# Side-chain edits to a nanobody against a MoaD/ThiS family protein

Target, a MoaD/ThiS family protein from a Deltaproteobacteria bacterium: MSIRVRFLSAFQDLTEGRKVFTVEGDRVLSALQDLEGQVPGLREKLRLSEGTIHPAYHLFLLRKGRQLLCQDLHQALEDGDELVITPVISGG

Starting nanobody: QVQLVESGGGLVQAGGSLRLSCAASGYTHSIEIAGWYRQAPGKERELVAGIIVSLNITYYADSVKGRFTISRDNAKNTVYLQMNSLKPEDTAVYYCAALDDSGSGDLYWGQGTQVTVSS

The two are predicted to dock like this:
Amino acid sequence: MSIRVRFLSAFQDLTEGRKVFTVEGDRVLSALQDLEGQVPGLREKLRLSEGTIHPAYHLFLLRKGRQLLCQDLHQALEDGDELVITPVISGG
Amino acid sequence: QVQLVESGGGLVQAGGSLRLSCAASGYTHSIEIAGWYRQAPGKERELVAGIIVSLNITYYADSVKGRFTISRDNAKNTVYLQMNSLKPEDTAVYYCAALDDSGSGDLYWGQGTQVTVSS
Repeated sequence: MSIRVRFLSAFQDLTEGRKVFTVEGDRVLSALQDLEGQVPGLREKLRLSEGTIHPAYHLFLLRKGRQLLCQDLHQALEDGDELVITPVISGG
Repeated sequence: QVQLVESGGGLVQAGGSLRLSCAASGYTHSIEIAGWYRQAPGKERELVAGIIVSLNITYYADSVKGRFTISRDNAKNTVYLQMNSLKPEDTAVYYCAALDDSGSGDLYWGQGTQVTVSS
């Protein structure tokens, strides 16, 4: 299924200013893998391991007007889902 | 240069409410992400709540979920934290923080406002 993914401005150099991508995937991880094929260098920046996002970022799932912080990359996607990739404000 | 100014802190009895405000000024780019953090004596600073402004996406620490609400007023470039059902363990200095949409990664912090919840 086709999923929209949105980046915030912290990624603008990597995405060359493009904020929205369309990817194919039935799970969060497979959608991210497709996105990483479209955005060189994204995997290295975004992921700590196969199943984890680097703690410098949040991944949100927008579903039917609700938002969910994604903690499990194996979570299934549904039609109309969108993903948002955002930096975390770290207090130090 | 961006400046963040918190207000609304104070002393309140357990079970009470406070509303914190964070007003932003001096910016050349729109604020993209804002958040509230707190630091109690002897503890590390922790995230309380955050908002992705353009998408109105909010998120909360588990310890405050259901009691605190982050919101914003687009017209006034102000972010709020409504704190209800306050507990003594909410006692801390509360800080506003923000990232703008420049892509620079520059992180802006407010000076902090003290919240004290008496039992």

The binder initially covers a largely hydrophobic patch of target strands and loops, including L8, F60, L62, V84, P87 and I89, bordered by the polar S9, Q12 and Q67. Numbering is sequential along each chain and follows no antibody scheme. All structures and outcomes here are computed predictions, and none has been measured.

## L to M at position 99, G to P at 103, L to E at 107

In CDR3, L99 packs against target P87 and I89, L107 rests on I89, and G103 grazes S9 and Q12. The design is a predicted improvement on the start and becomes the running best.

M99 keeps both contacts and P103 packs on target Q12, although binder S102 loses its hydrogen bond there. E107 still covers I89 and adds hydrogen bonds to target S90 and G91, which plausibly suits this loop's available backbone groups.

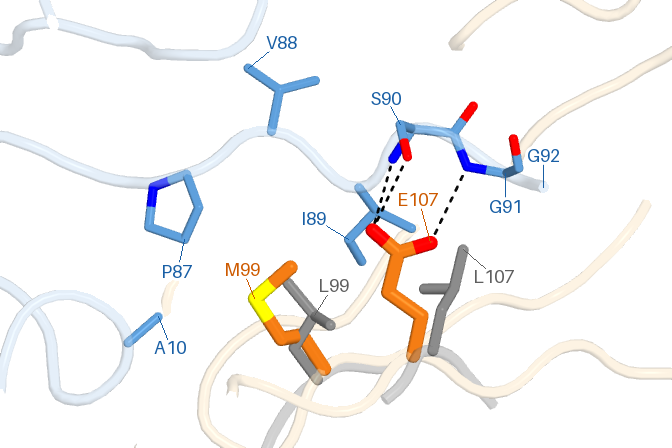
Edits at 99 and 107 near target P87 through G92, with old side chains gray, new ones orange and the target blue. In every panel, a dashed line is a polar contact in that particular model; the text counts only contacts that most of the models share.

## I to L at position 52, I to G at 57, E to M at 107

In CDR2, I52 contacts target L8, F60 and T86, and I57 contacts F60, L62 and Q67. E107 bonds to target S90 and G91. The edits are predicted to be strongly unfavorable for binding.

No reliable pose emerges. Glycine removes a hydrophobic side chain and methionine cannot reproduce glutamate's hydrogen bonds, so either could contribute.

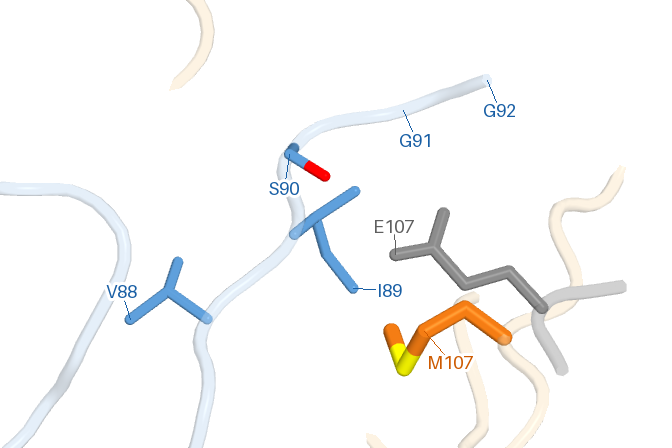
E to M at position 107, beside target V88 through G92.

## N to E at position 56, T to P at 58, G to N at 105

N56 brushes target Q67, the T58 backbone bonds to it, and G105 skims A10. The modelled interface is worse than that of the running best.

P58 keeps the backbone bond, N105 bonds to target S9, and E56 has no stable contact. Binder I33, I52 and I57 each lose a packing partner, which may outweigh the added bond.

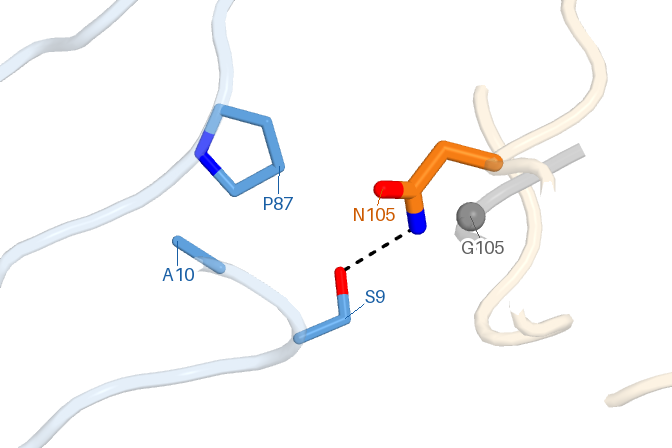
G to N at position 105, with target S9, A10 and P87.

## E to D at position 32, L to G at 55, Y to F at 59

E32 in CDR1 packs on target L8 and S9 and hydrogen-bonds to S9. L55 covers target R6 and V84, and Y59 covers H58 and F60. The predicted binding outcome is a large loss.

The complex cannot be placed with confidence. All three side chains shrink, possibly weakening several anchors at once.

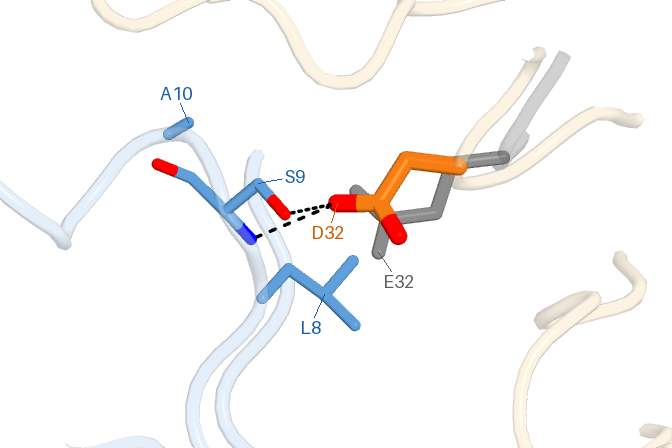
E to D at position 32, near target L8, S9 and A10.

## L to Q at position 55, Y to W at 59, E to M at 107

L55 lies on target R6 and V84, Y59 lies on H58 and F60, and E107 bonds to S90 and G91. With these edits, the binder is expected to bind worse.

W59 retains both partners, but Q55 loses target V84 and M107 keeps only its I89 packing. The missing nonpolar contact and hydrogen bonds are both plausible costs.

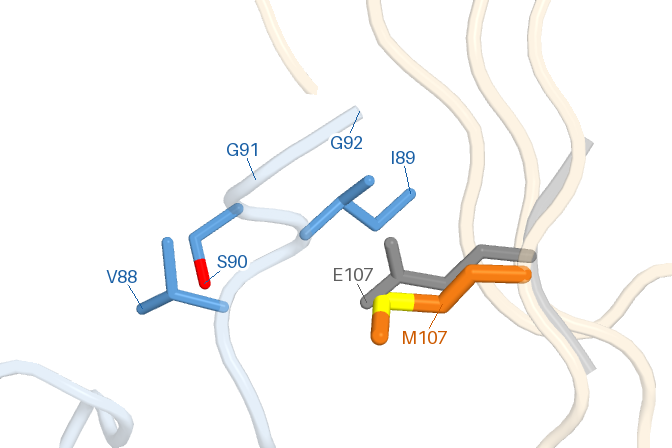
E to M at position 107, against target I89, S90 and G91.

## I to L at position 33, I to D at 57, P to Q at 103

I33 sits among target L8, P87 and I89, I57 meets F60, L62 and Q67, and P103 rests on Q12. The design is a large predicted regression.

It yields no dependable pose. Placing a charge against target F60 and L62 is a likely penalty, though that edit is not isolated.

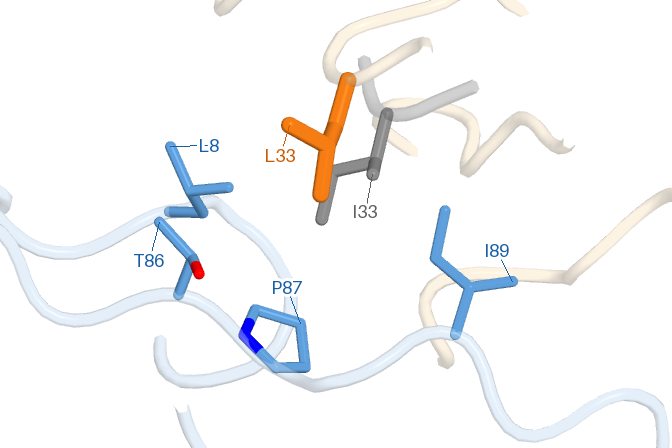
I to L at position 33, with target L8, T86, P87 and I89.

## T to V at position 28, N to G at 56, T to I at 58

T28 has no stable target contact, N56 grazes target Q67, and the T58 backbone bonds to Q67. The edits are predicted to be roughly neutral for binding and are not kept.

V28 remains uninvolved, while G56 and I58 only brush target Q67. The backbone bond from position 58 therefore appears dispensable.

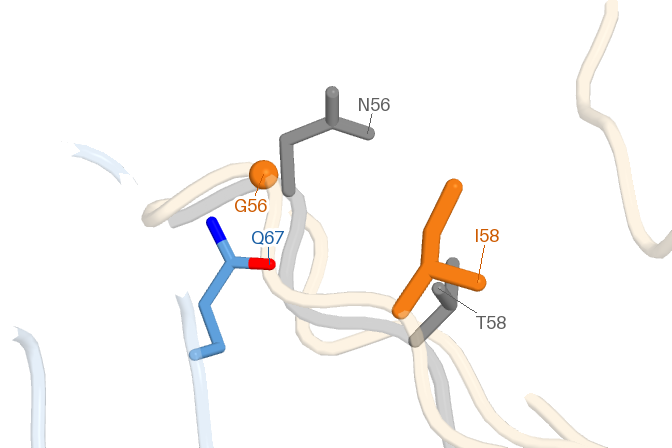
Edits at 56 and 58 beside target Q67.

## T to S at position 58, A to L at 98, D to F at 101

T58 bonds to target Q67, A98 lightly touches I89, and D101 skims S9 and Q12. The modelled interface is far worse than that of the running best.

No trustworthy pose is found. The two bulkier CDR3 side chains may crowd the loop, but no contacts are available to check this.

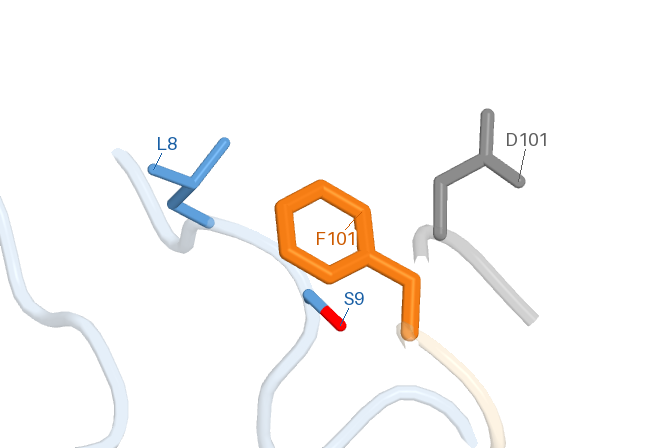
D to F at position 101, near target L8 and S9.

## E to D at position 32, N to R at 56, Y to E at 59

E32 bonds to target S9, N56 brushes Q67, and Y59 packs on H58 and F60. Against the running best, the predicted outcome is a large loss.

D32 only grazes target L8, R56 has no lasting contact, and E59 scarcely reaches H58 and F60. Binder L55 picks up target L8, but losing both the S9 bonds and the aromatic packing probably matters more.

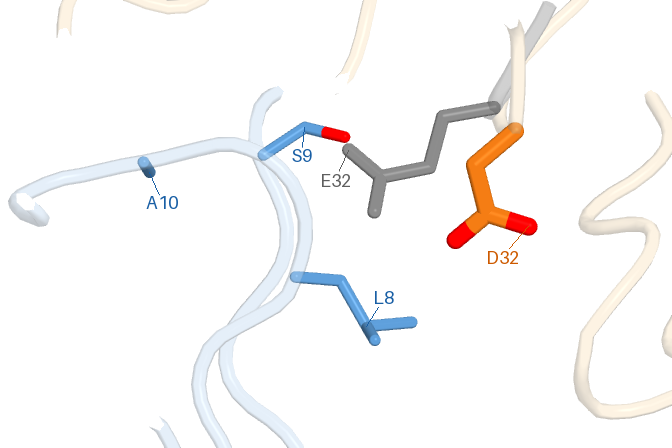
E to D at position 32, beside target L8 through A10.

## E to D at position 32, I to N at 33, L to Y at 55

E32 engages target L8 and S9, I33 contacts L8, P87 and I89, and L55 covers R6 and V84. The edited binder is expected to bind about equally well, and the running best stands.

Here D32 keeps the S9 hydrogen bonds, so aspartate can reach them. N33 loses target L8 but bonds to the P87 backbone and stays on I89. Y55 adds L8 packing and a bond to the target F7 backbone, possibly compensating.

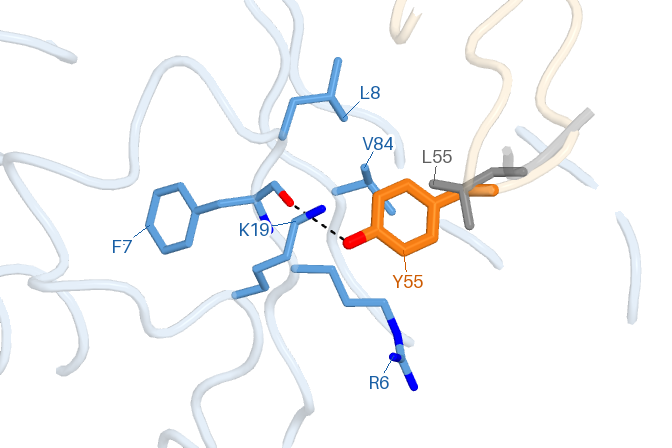
L to Y at position 55, with target R6, F7, L8, K19 and V84.

## I to L at position 57, T to S at 58, E to D at 107

I57 packs on target F60, L62 and Q67, T58 bonds to Q67, and E107 bonds to S90 and G91. This design is a predicted regression.

L57 and S58 preserve their contacts, and binder W109 gains packing on target S90. D107 stays on I89 without the hydrogen bonds, suggesting that glutamate's length matters as well as its charge.

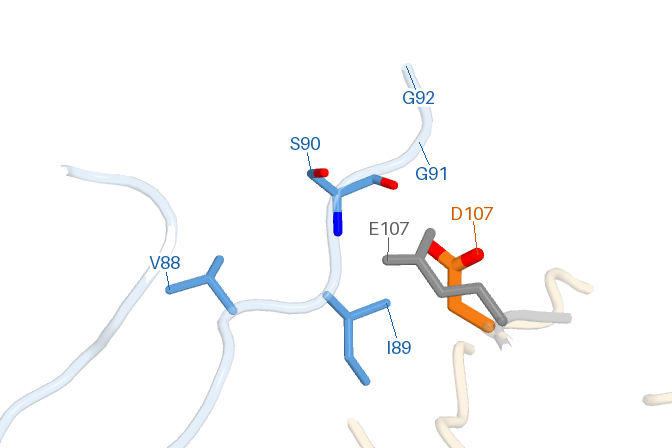
E to D at position 107, beside target V88 through G92.

## A to S at position 34, M to I at 99, D to N at 101

A34 has no stable target contact, M99 covers target P87 and I89, and D101 grazes S9 and Q12. The edits are computed to be strongly unfavorable for binding.

I99 keeps both partners, while S34 brushes target I89 and N101 brushes S9. The unedited binder E32 loses its hold on S9. That indirect loss may dominate, despite new contacts from binder D100 to S9 and L55 to L8.

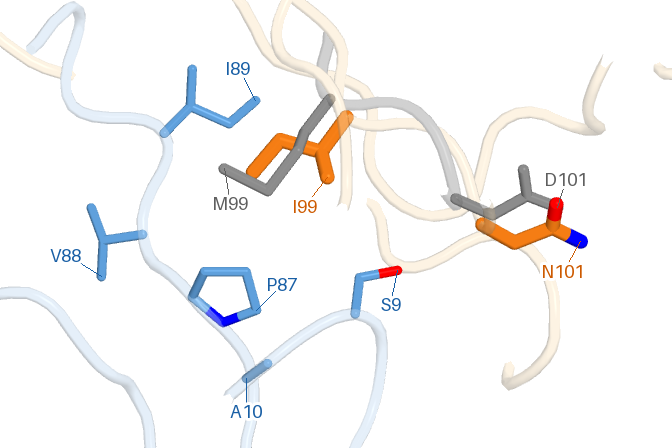
Edits at 99 and 101 near target S9, A10, P87 and I89.

## N to L at position 56, I to S at 57, P to N at 103

N56 skims target Q67, I57 contacts F60, L62 and Q67, and P103 packs on Q12. The predicted interface is much poorer than that of the running best.

The pose is unresolved. As with glycine and aspartate, serine at 57 probably leaves the hydrophobic target surface poorly covered.

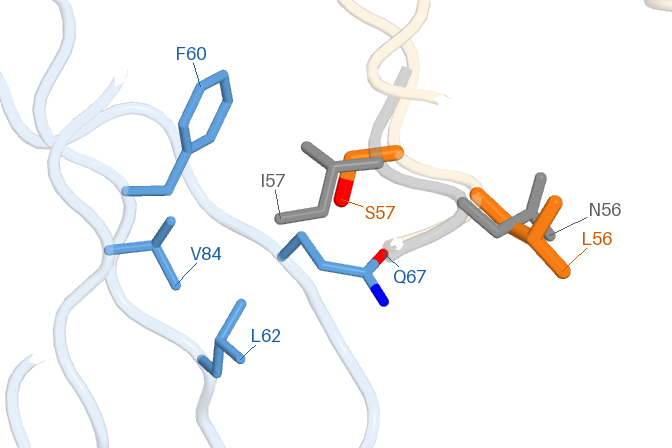
Edits at 56 and 57 with target F60, L62, Q67 and V84.

## E to D at position 32, I to L at 57, A to V at 97

E32 engages target L8 and S9, I57 meets F60, L62 and Q67, and A97 packs on I89. The computed binding outcome is a large loss.

L57 and V97 keep their partners. D32 retains its hydrogen bonds but loses its packing, and binder D100 gains a backbone bond to target S9. These modest changes do not explain so large a drop.

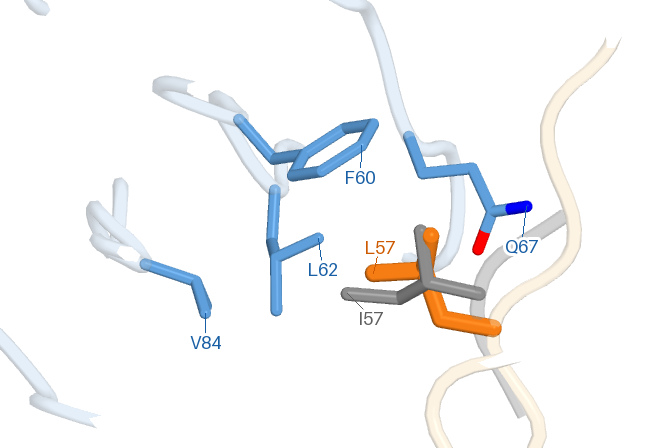
I to L at position 57, with target F60, L62, Q67 and V84.

## L to P at position 55, I to V at 57, D to T at 101

L55 covers target R6 and V84, I57 covers F60, L62 and Q67, and D101 grazes S9 and Q12. With these edits, predicted binding is weaker.

P55 adds target L62, V57 keeps its partners, and the T101 backbone bonds to Q12. The contacts do not account for the decline, though smaller side chains may pack less snugly.

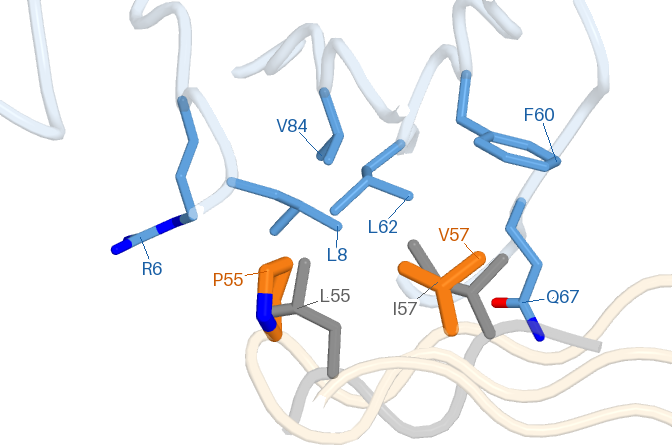
Edits at 55 and 57 near target R6, F60, L62 and V84.

## A to N at position 34, S to D at 54, D to T at 106

A34 in CDR1, S54 in CDR2 and D106 in CDR3 all lack stable target contacts. The design is a predicted improvement and becomes the running best.

The new residues also lack such contacts, but binder E32 gains a salt bridge with target K19. The edits may act by repositioning the loops, and none can be credited individually.

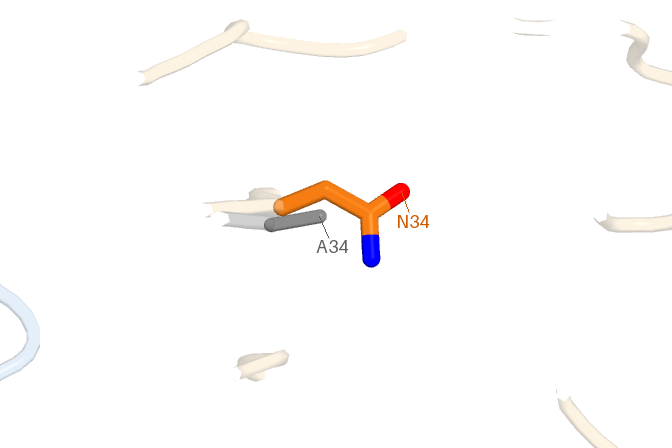
A to N at position 34, with no target residue close enough to draw.

## N to Q at position 56, I to W at 57, M to Y at 99

The N56 backbone now bonds to target Q67, I57 contacts F60, L62, Q67 and V84, and M99 covers P87 and I89. The edits are predicted to be highly unfavorable for binding.

Y99 keeps its partners, but Q56 disengages and W57 loses target F60. The K19 salt bridge disappears, as does packing by binder I52 on T86 and L55 on V84. The larger rings may displace the binder.

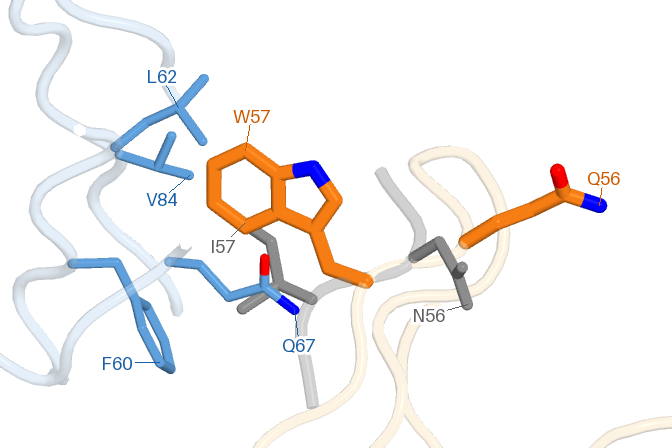
Edits at 56 and 57 beside target F60, L62, Q67 and V84.

## Y to L at position 59, A to Y at 98, D to H at 101

Y59 packs on target H58 and F60, A98 grazes I89, and the D101 backbone bonds to Q12. The modelled interface is far worse than that of the running best.

L59 adds target L69, Y98 still only grazes I89, and H101 bonds to S9 instead of Q12. Binder T58 gains a bond to Q67, but the K19 salt bridge is lost. That loss may contribute, although the contacts do not fully explain the decline.

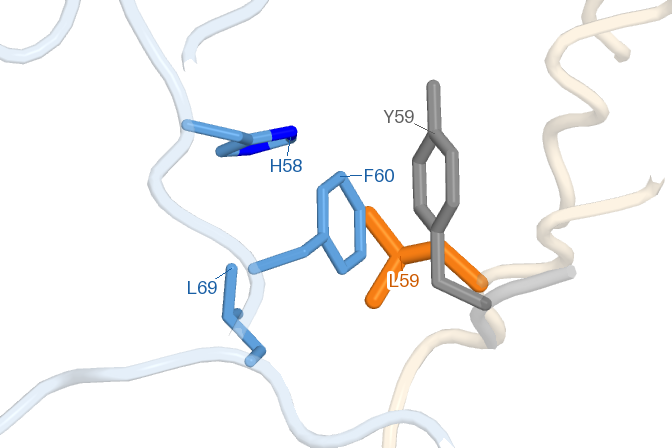
Y to L at position 59, with target H58, F60 and L69.

## The resulting design

The best design carries N34, D54, M99, P103, T106 and E107. It is predicted to bind far better than the start, with a confidently modelled interface.

Final sequence: QVQLVESGGGLVQAGGSLRLSCAASGYTHSIEINGWYRQAPGKERELVAGIIVDLNITYYADSVKGRFTISRDNAKNTVYLQMNSLKPEDTAVYYCAAMDDSPSGTEYWGQGTQVTVSS

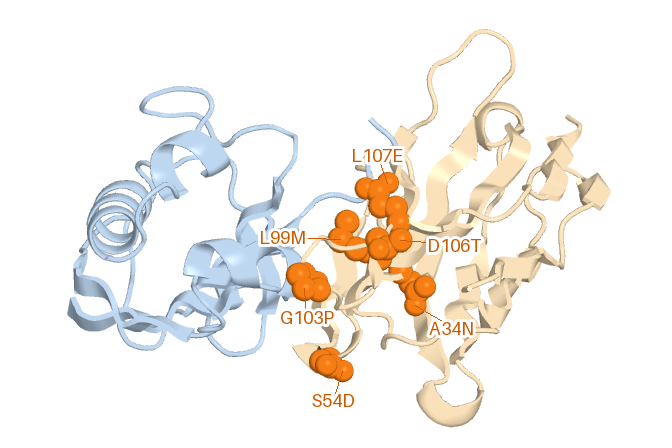
The final complex, with the target pale blue, the binder pale orange and side chains that differ from the start as orange spheres.

## What the target favors

The predictions favor a hydrophobic center. Binder I33 and M99 cover target P87 and I89, with framework Y37 and W109 also on I89. Binder I52, L55, I57 and Y59 extend the packing across target L8, V84, L62 and F60. Isoleucine at 57 and tyrosine at 59 appear best retained, since every design replacing either fares worse.

Around this center, the predictions favor long acidic side chains: E32 for target S9 and K19, and E107 for the S90 and G91 backbone. Positions 28, 56 and 58 tolerate some change, and tyrosine at 55 is accommodated alongside D32 and N33.

The predictions argue against tiny, polar or oversized residues at 57, bulk at 98, replacing D101, and edits that cost position 32 or 107 its hydrogen bonds. Because every design combines several edits, these preferences remain inferences.